Student: The target is a ubiquitin-like domain-containing protein from Bacillota.

Target sequence: MILVDVEVPVMGKTYDVQIDETVPVKEIAGQIRDMICLQEQCGILGGQENLTLWDVQRQQCLMGEHTAKEYEITTGTRLMLV

Starting minibinder: GRRRERAKAFADRLIANFRGRRERGLEQARRNPDRYPGLNLESYLRILREHGAPEESVERISSLAREYERRLAQ

A model of the two together, with the target as the first chain:
Amino acid sequence: MILVDVEVPVMGKTYDVQIDETVPVKEIAGQIRDMICLQEQCGILGGQENLTLWDVQRQQCLMGEHTAKEYEITTGTRLMLV
Amino acid sequence: GRRRERAKAFADRLIANFRGRRERGLEQARRNPDRYPGLNLESYLRILREHGAPEESVERISSLAREYERRLAQ
């Protein structure tokens, strides 16, 4: 488990999120989406199934079948969910 | 240079995301504005500027945002 900062331009907010770095990125993205939609009590404009997770500093979209650990994501990493 | 090309490619992808979500979500926003408050332009602008996006990319996303607001008003 690691603690990451997830910037979500769709919501205009950044969230501190604890994630399991050993699961696929697409599962992580779905878990973050579900948490945000529940917390904010709103939907995501343009669809909830097509969100992607990005490493902001590397300017890189993370492939959903890979894990965060494979991308060297650690506690304090800045991610973006779009 | 290589850094400038990477920053532009990143900006292009983010702008495409912004555009696509607004296009796909136009009817969601019209029918249920309380449920779908929209995309935060300032967040997109901040990210673009922080990562060295060309000024024309910033102008493009601002223009798309104005066009979206006009379509919502119809």

Tutor: The structures are modeled, and every effect on binding is an estimate untested by experiment.

Student: What does Q28N/G38I do to the binder?

Tutor: Computed binding goes down sharply. Binder Q28 originally hydrogen-bonds to the backbone of target G46, while loop residue G38 grazes target V10 and L45. The variant has no reliable pose. Asparagine may fall short, or isoleucine may strain a loop that needs glycine's flexibility. The start remains the parent sequence.

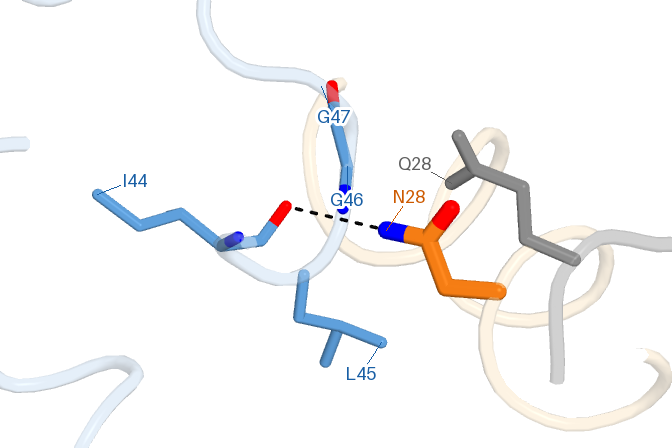
Q28N near target G46, with the old side chain gray, the new one orange and target residues blue. Only one of the repeated predictions is pictured each time, with dashes for its possible hydrogen bonds; the text goes by what most predictions agree on, which may be fewer bonds.

Student: And G38R/E50A?

Tutor: It comes out behind in the prediction and is dropped. Its placement is uncertain, but alanine cannot keep binder E50's salt bridge to target R78. Losing the loop glycine may also contribute.

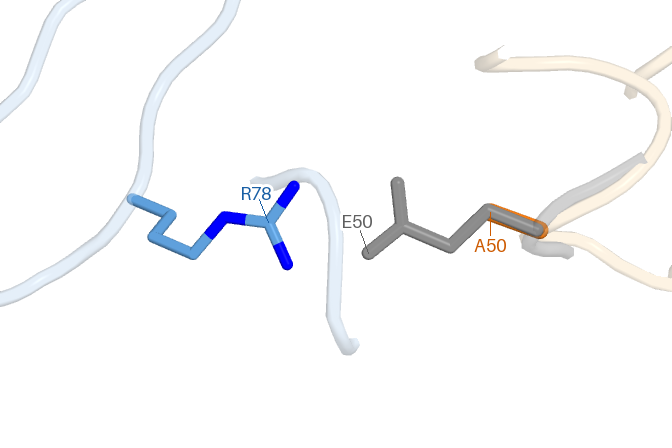
E50A beside target R78, with the variant overlaid on the parent's pose.

Student: What about R13M/L14W in the first helix?

Tutor: Computed binding goes far down, so the parent sequence stays. Binder R13 rests against target W54, and binder L14 against target M80. The variant cannot be placed confidently; perhaps tryptophan is too bulky for leucine's space.

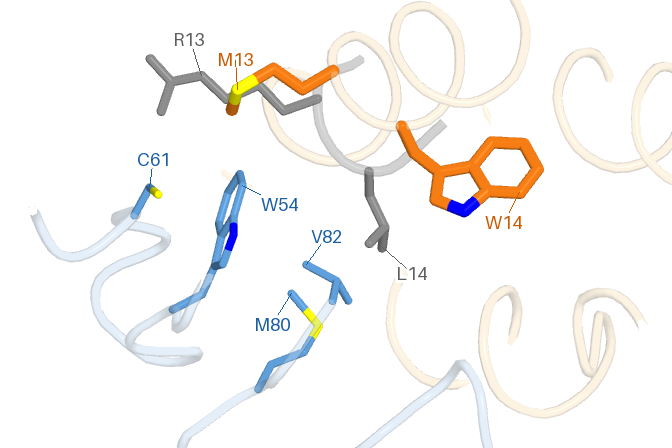
R13M/L14W overlaid on the parent's pose, near target W54, M80 and V82.

Student: How does N17S/H51I fare?

Tutor: This step comes out ahead in the prediction and becomes the parent sequence. Binder S17 still touches target V82 but loses asparagine's hydrogen bond to its backbone. In the second helix, I51 keeps a backbone hydrogen bond to target Q59 without histidine's packing against target V56 and Q59. The pose shifts, bringing binder R6 and A7 into new contacts with target Q59 and separating binder L14 from target M80. The gain may reflect this repositioning, and neither substitution can be credited alone.

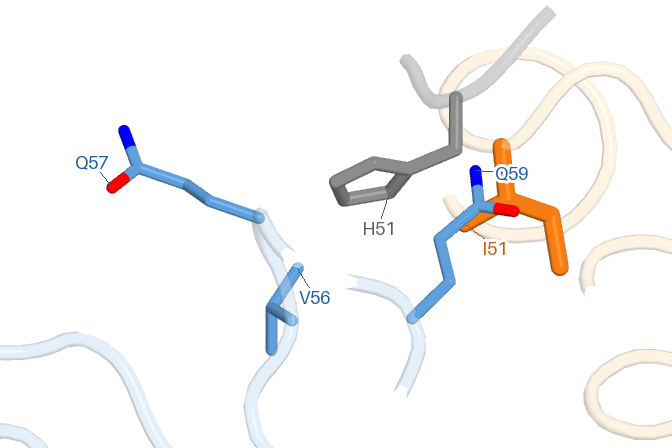
H51I beside target V56, Q57 and Q59.

Student: What happens with D34E/L41A?

Tutor: Computed binding is essentially unchanged, and the pair is not kept. Neither position touches the target consistently, before or after. Elsewhere, binder Y36 gains contact with target C42, while binder R6 and N40 lose contacts.

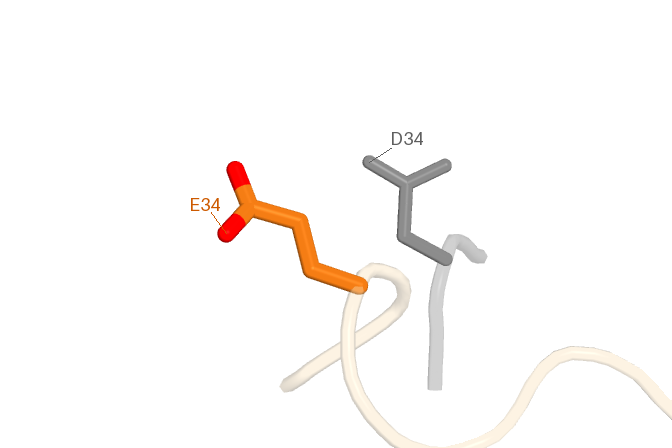
D34E, with no target residue near enough to draw.

Student: And R6Q/R24D?

Tutor: Computed binding goes down, so both arginines stay. Binder R6 hydrogen-bonds to the backbone of target R58 and leans on Q59, whereas glutamine only brushes them. Binder D24 still meets target G46 but loses arginine's packing and hydrogen bond with target I44. Arginine's reach may matter, particularly at position 6.

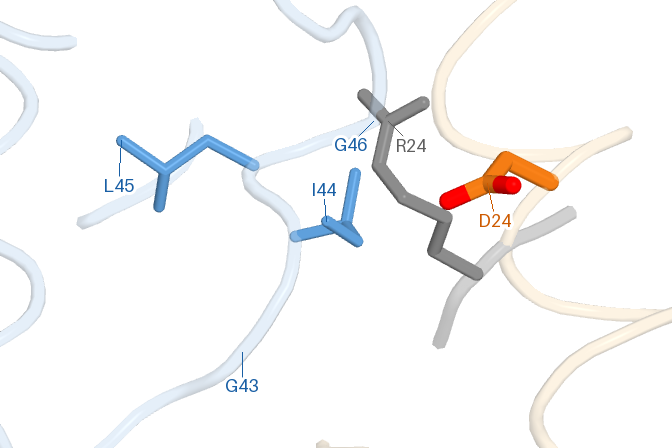
R24D near target I44 and G46.

Student: What does F10I/R24A/I47M do?

Tutor: It comes out about level in the prediction, leaving the parent sequence in place. Binder I10 keeps phenylalanine's contacts with target W54 and Q59 but loses M80, and binder A24 hardly reaches target I44. Binder M47 trades target P9 for E7 and V56 while retaining M80. Binder L14 now meets target P9 and M80, which may offset the losses.

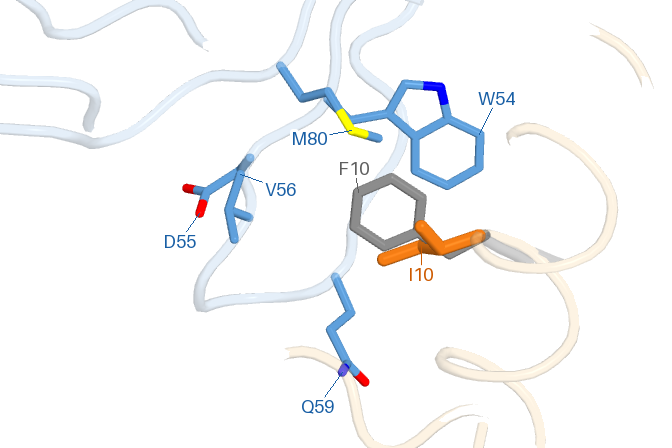
F10I among target W54, Q59 and M80.

Student: How about R21E/R22L/I47Y?

Tutor: Computed binding goes up, and all three substitutions enter the parent sequence. Binder E21 keeps contact with target V10, leaves I44 and gains a hydrogen bond to Q48, whose amide can donate to a carboxylate. Binder Y47 adds target E7 to isoleucine's partners, P9 and M80. Binder position 22 has no lasting contact either way, while binder L14 regains target M80. The individual contributions cannot be separated.

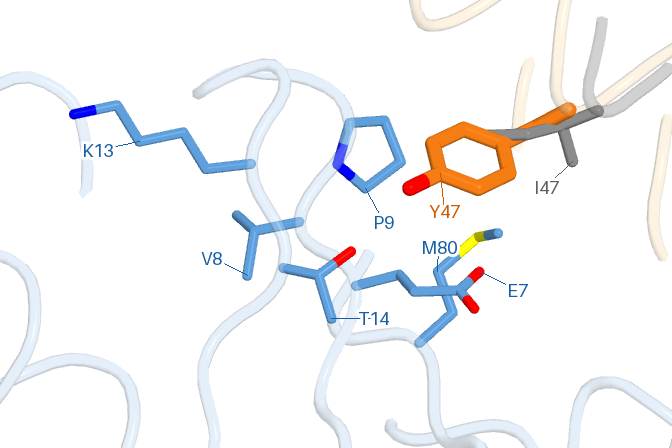
I47Y beside target E7, P9 and M80.

Student: What if the aromatics are swapped, with F10Y/Y44F?

Tutor: That falls far behind in the prediction and is discarded. Binder F10 nestles among target W54, V56, Q59 and M80, and binder Y44 covers target P9 and V10. No dependable pose emerges. Burying a hydroxyl at position 10 could be costly, as could removing one at 44.

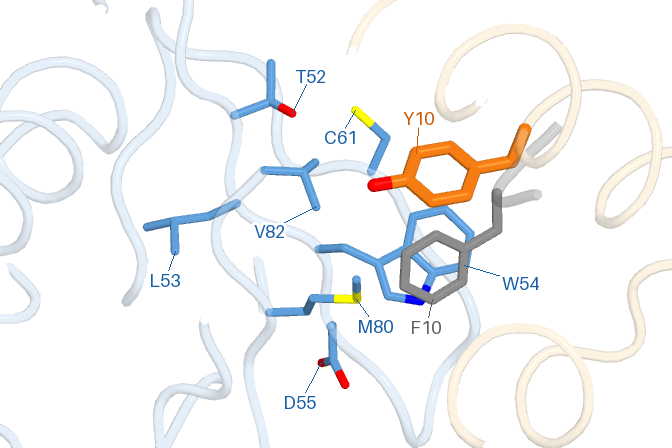
F10Y near target W54, M80 and V82.

Student: And R6Q/E21K?

Tutor: Computed binding goes down steeply, so neither is kept. Binder Q6 loses the hydrogen bond to target R58's backbone. Binder K21 bonds to the backbone of target V10 in place of Q48. The pose shifts, and binder F10 loses target V56 and Q59. Both steps containing R6Q lose ground, which suggests the arginine matters, though neither isolates it.

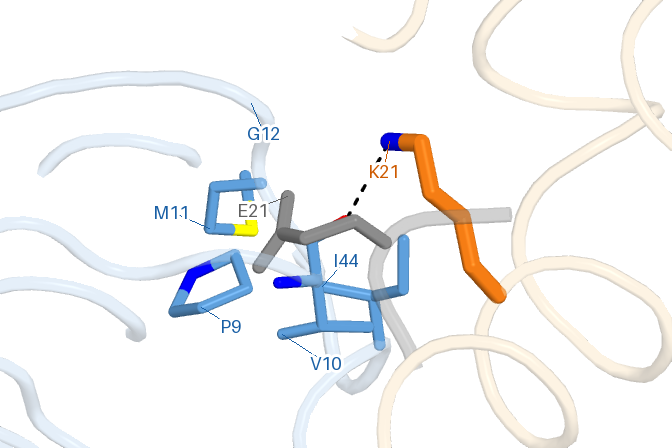
E21K near target V10 and I44, with the old binder overlaid on the new pose.

Student: What comes of R13Q/Y44R?

Tutor: The prediction puts it far behind the parent sequence, which stays. Binder R13 lies against target W54 and V82 and hydrogen-bonds to T52 and the V82 backbone. The new contacts are uncertain, but glutamine probably cannot span that network, and a charge at binder 44 may suit nonpolar target P9 and V10 poorly.

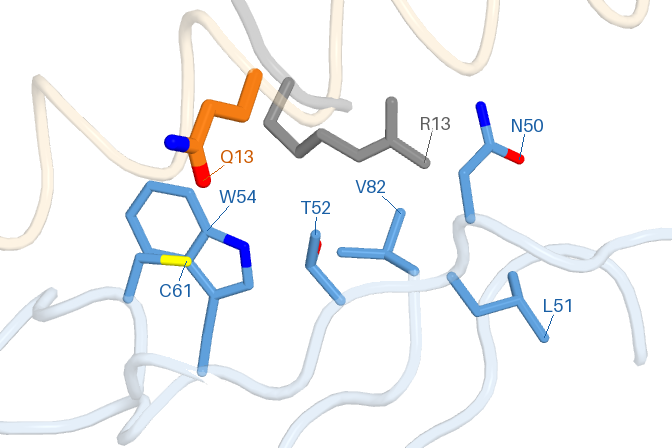
R13Q overlaid on the parent's pose, near target T52, W54 and V82.

Student: How does F10V/R46K/I51N do?

Tutor: Computed binding goes far down, with no trustworthy pose, and the step is rejected. Valine may underfill binder F10's space beside target W54 and M80. Binder R46 only skims target G12, and binder I51 bonds to target Q59 through its backbone, so contacts say little about those two substitutions.

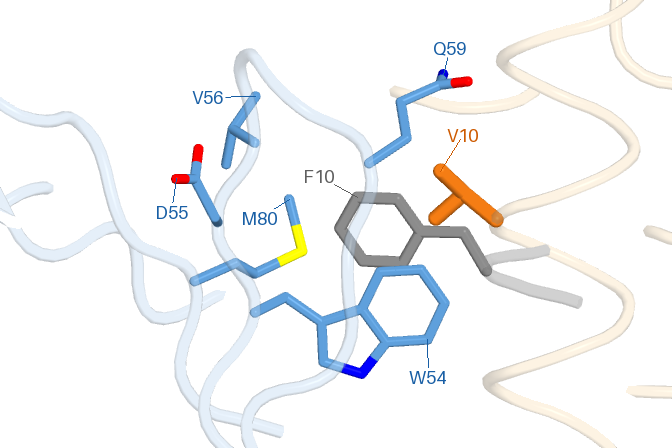
F10V among target W54, V56, Q59 and M80.

Student: And R13W/L14F?

Tutor: This pair also comes out far behind in the prediction and is set aside. Its pose is unresolved. Tryptophan is unlikely to reproduce binder R13's hydrogen bonds, and phenylalanine may crowd target P9 and M80 where binder L14 fits.

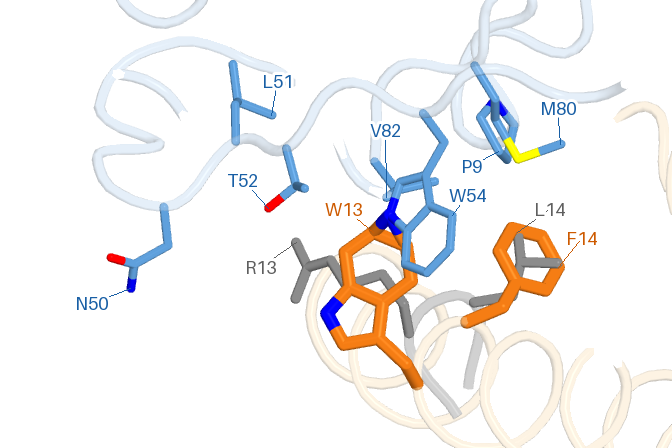
R13W/L14F near target P9, T52, W54 and M80.

Student: What about L14E/E21D?

Tutor: Computed binding goes down heavily, and the parent sequence is retained. No pose is convincing. Glutamate at binder 14 would put a charge against nonpolar target P9 and M80, while the shorter aspartate at 21 may miss target Q48.

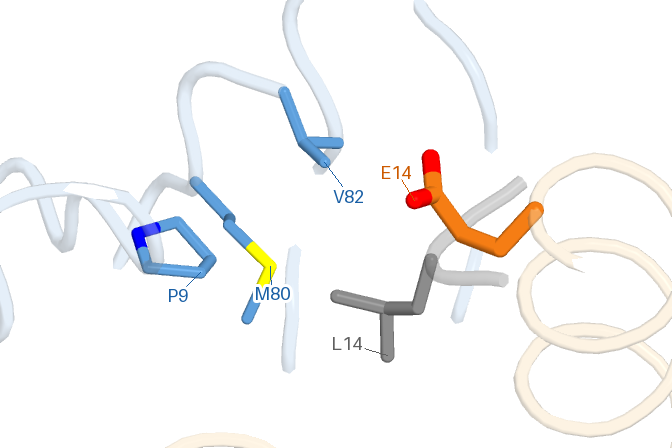
L14E overlaid on the parent's pose, beside target P9, M80 and V82.

Student: What does E50D/I51M give?

Tutor: It lands far behind in the prediction and is not carried forward. Binder E50 pairs with target R78 while sitting near negatively charged target E7, so shortening it might upset that balance. With no firm pose for the variant, binder I51's backbone bond to target Q59 does not explain methionine's part.

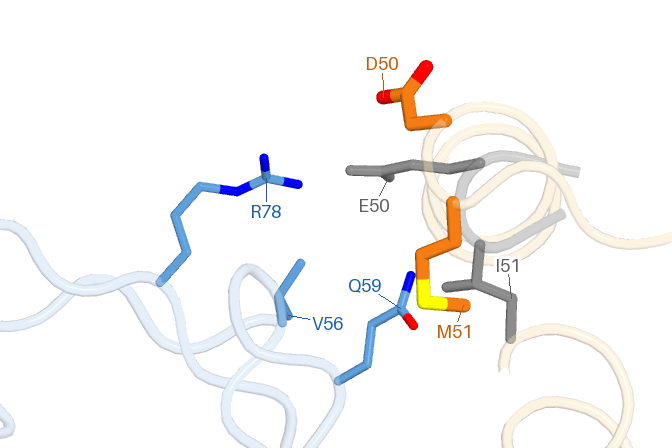
E50D/I51M near target V56, Q59 and R78.

Student: And Y47A/S62R?

Tutor: Computed binding goes up, and both substitutions are kept. Binder A47 retains target M80 but gives up E7 and P9, while binder E50 gains contact with target V56. Position 62, in the binder's third helix, makes no persistent contact as serine or arginine. Alanine may let the second helix settle differently, but the contacts do not clearly explain the gain.

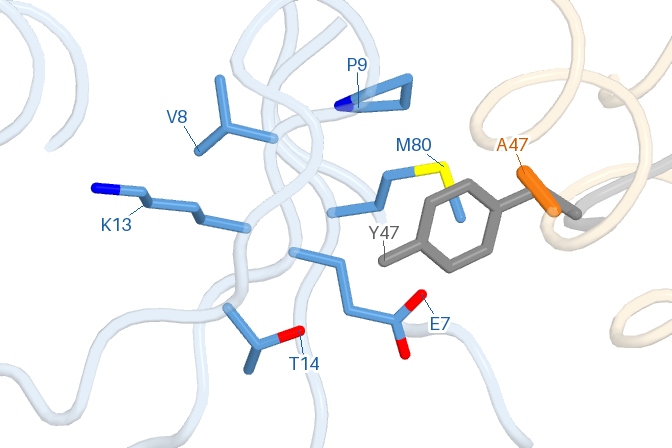
Y47A beside target E7, P9 and M80.

Student: Which design is best overall?

Tutor: The one carrying N17S/R21E/R22L/I47A/H51I/S62R, which comes out far ahead of the start in the prediction and has a confidently modeled interface.

Final sequence: GRRRERAKAFADRLIASFRGELERGLEQARRNPDRYPGLNLESYLRALREIGAPEESVERIRSLAREYERRLAQ

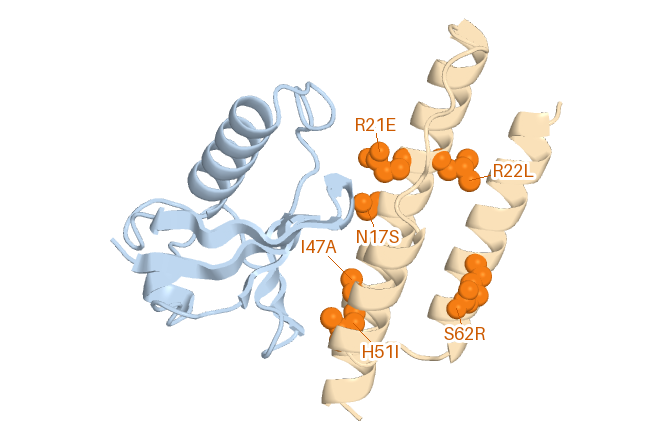
The final complex, with the target pale blue, the binder pale orange and side chains that differ from the start as orange spheres.

Student: So what does this target want from a binder?

Tutor: The predictions favor a closely fitted nonpolar center: binder F10 against target W54 and M80, binder L14 against target P9, M80 and V82, and binder Y44 over target P9 and V10. Isoleucine is tolerated at binder 10 in one combination, and alanine suffices at 47.

Around that center, they favor long polar side chains: binder R6 reaching target R58's backbone, binder R13 bonding to target T52 and V82, and binder E50 pairing with target R78. Binder E21 beside target V10 and binder I51 beside target Q59 complete the interface.

They disfavor designs with aromatic bulk or negative charge at binder 14, tyrosine or valine at 10, or replacements for binder R6, R13, G38, Y44 or E50. Because every step combines substitutions, each of these single-position preferences remains an inference.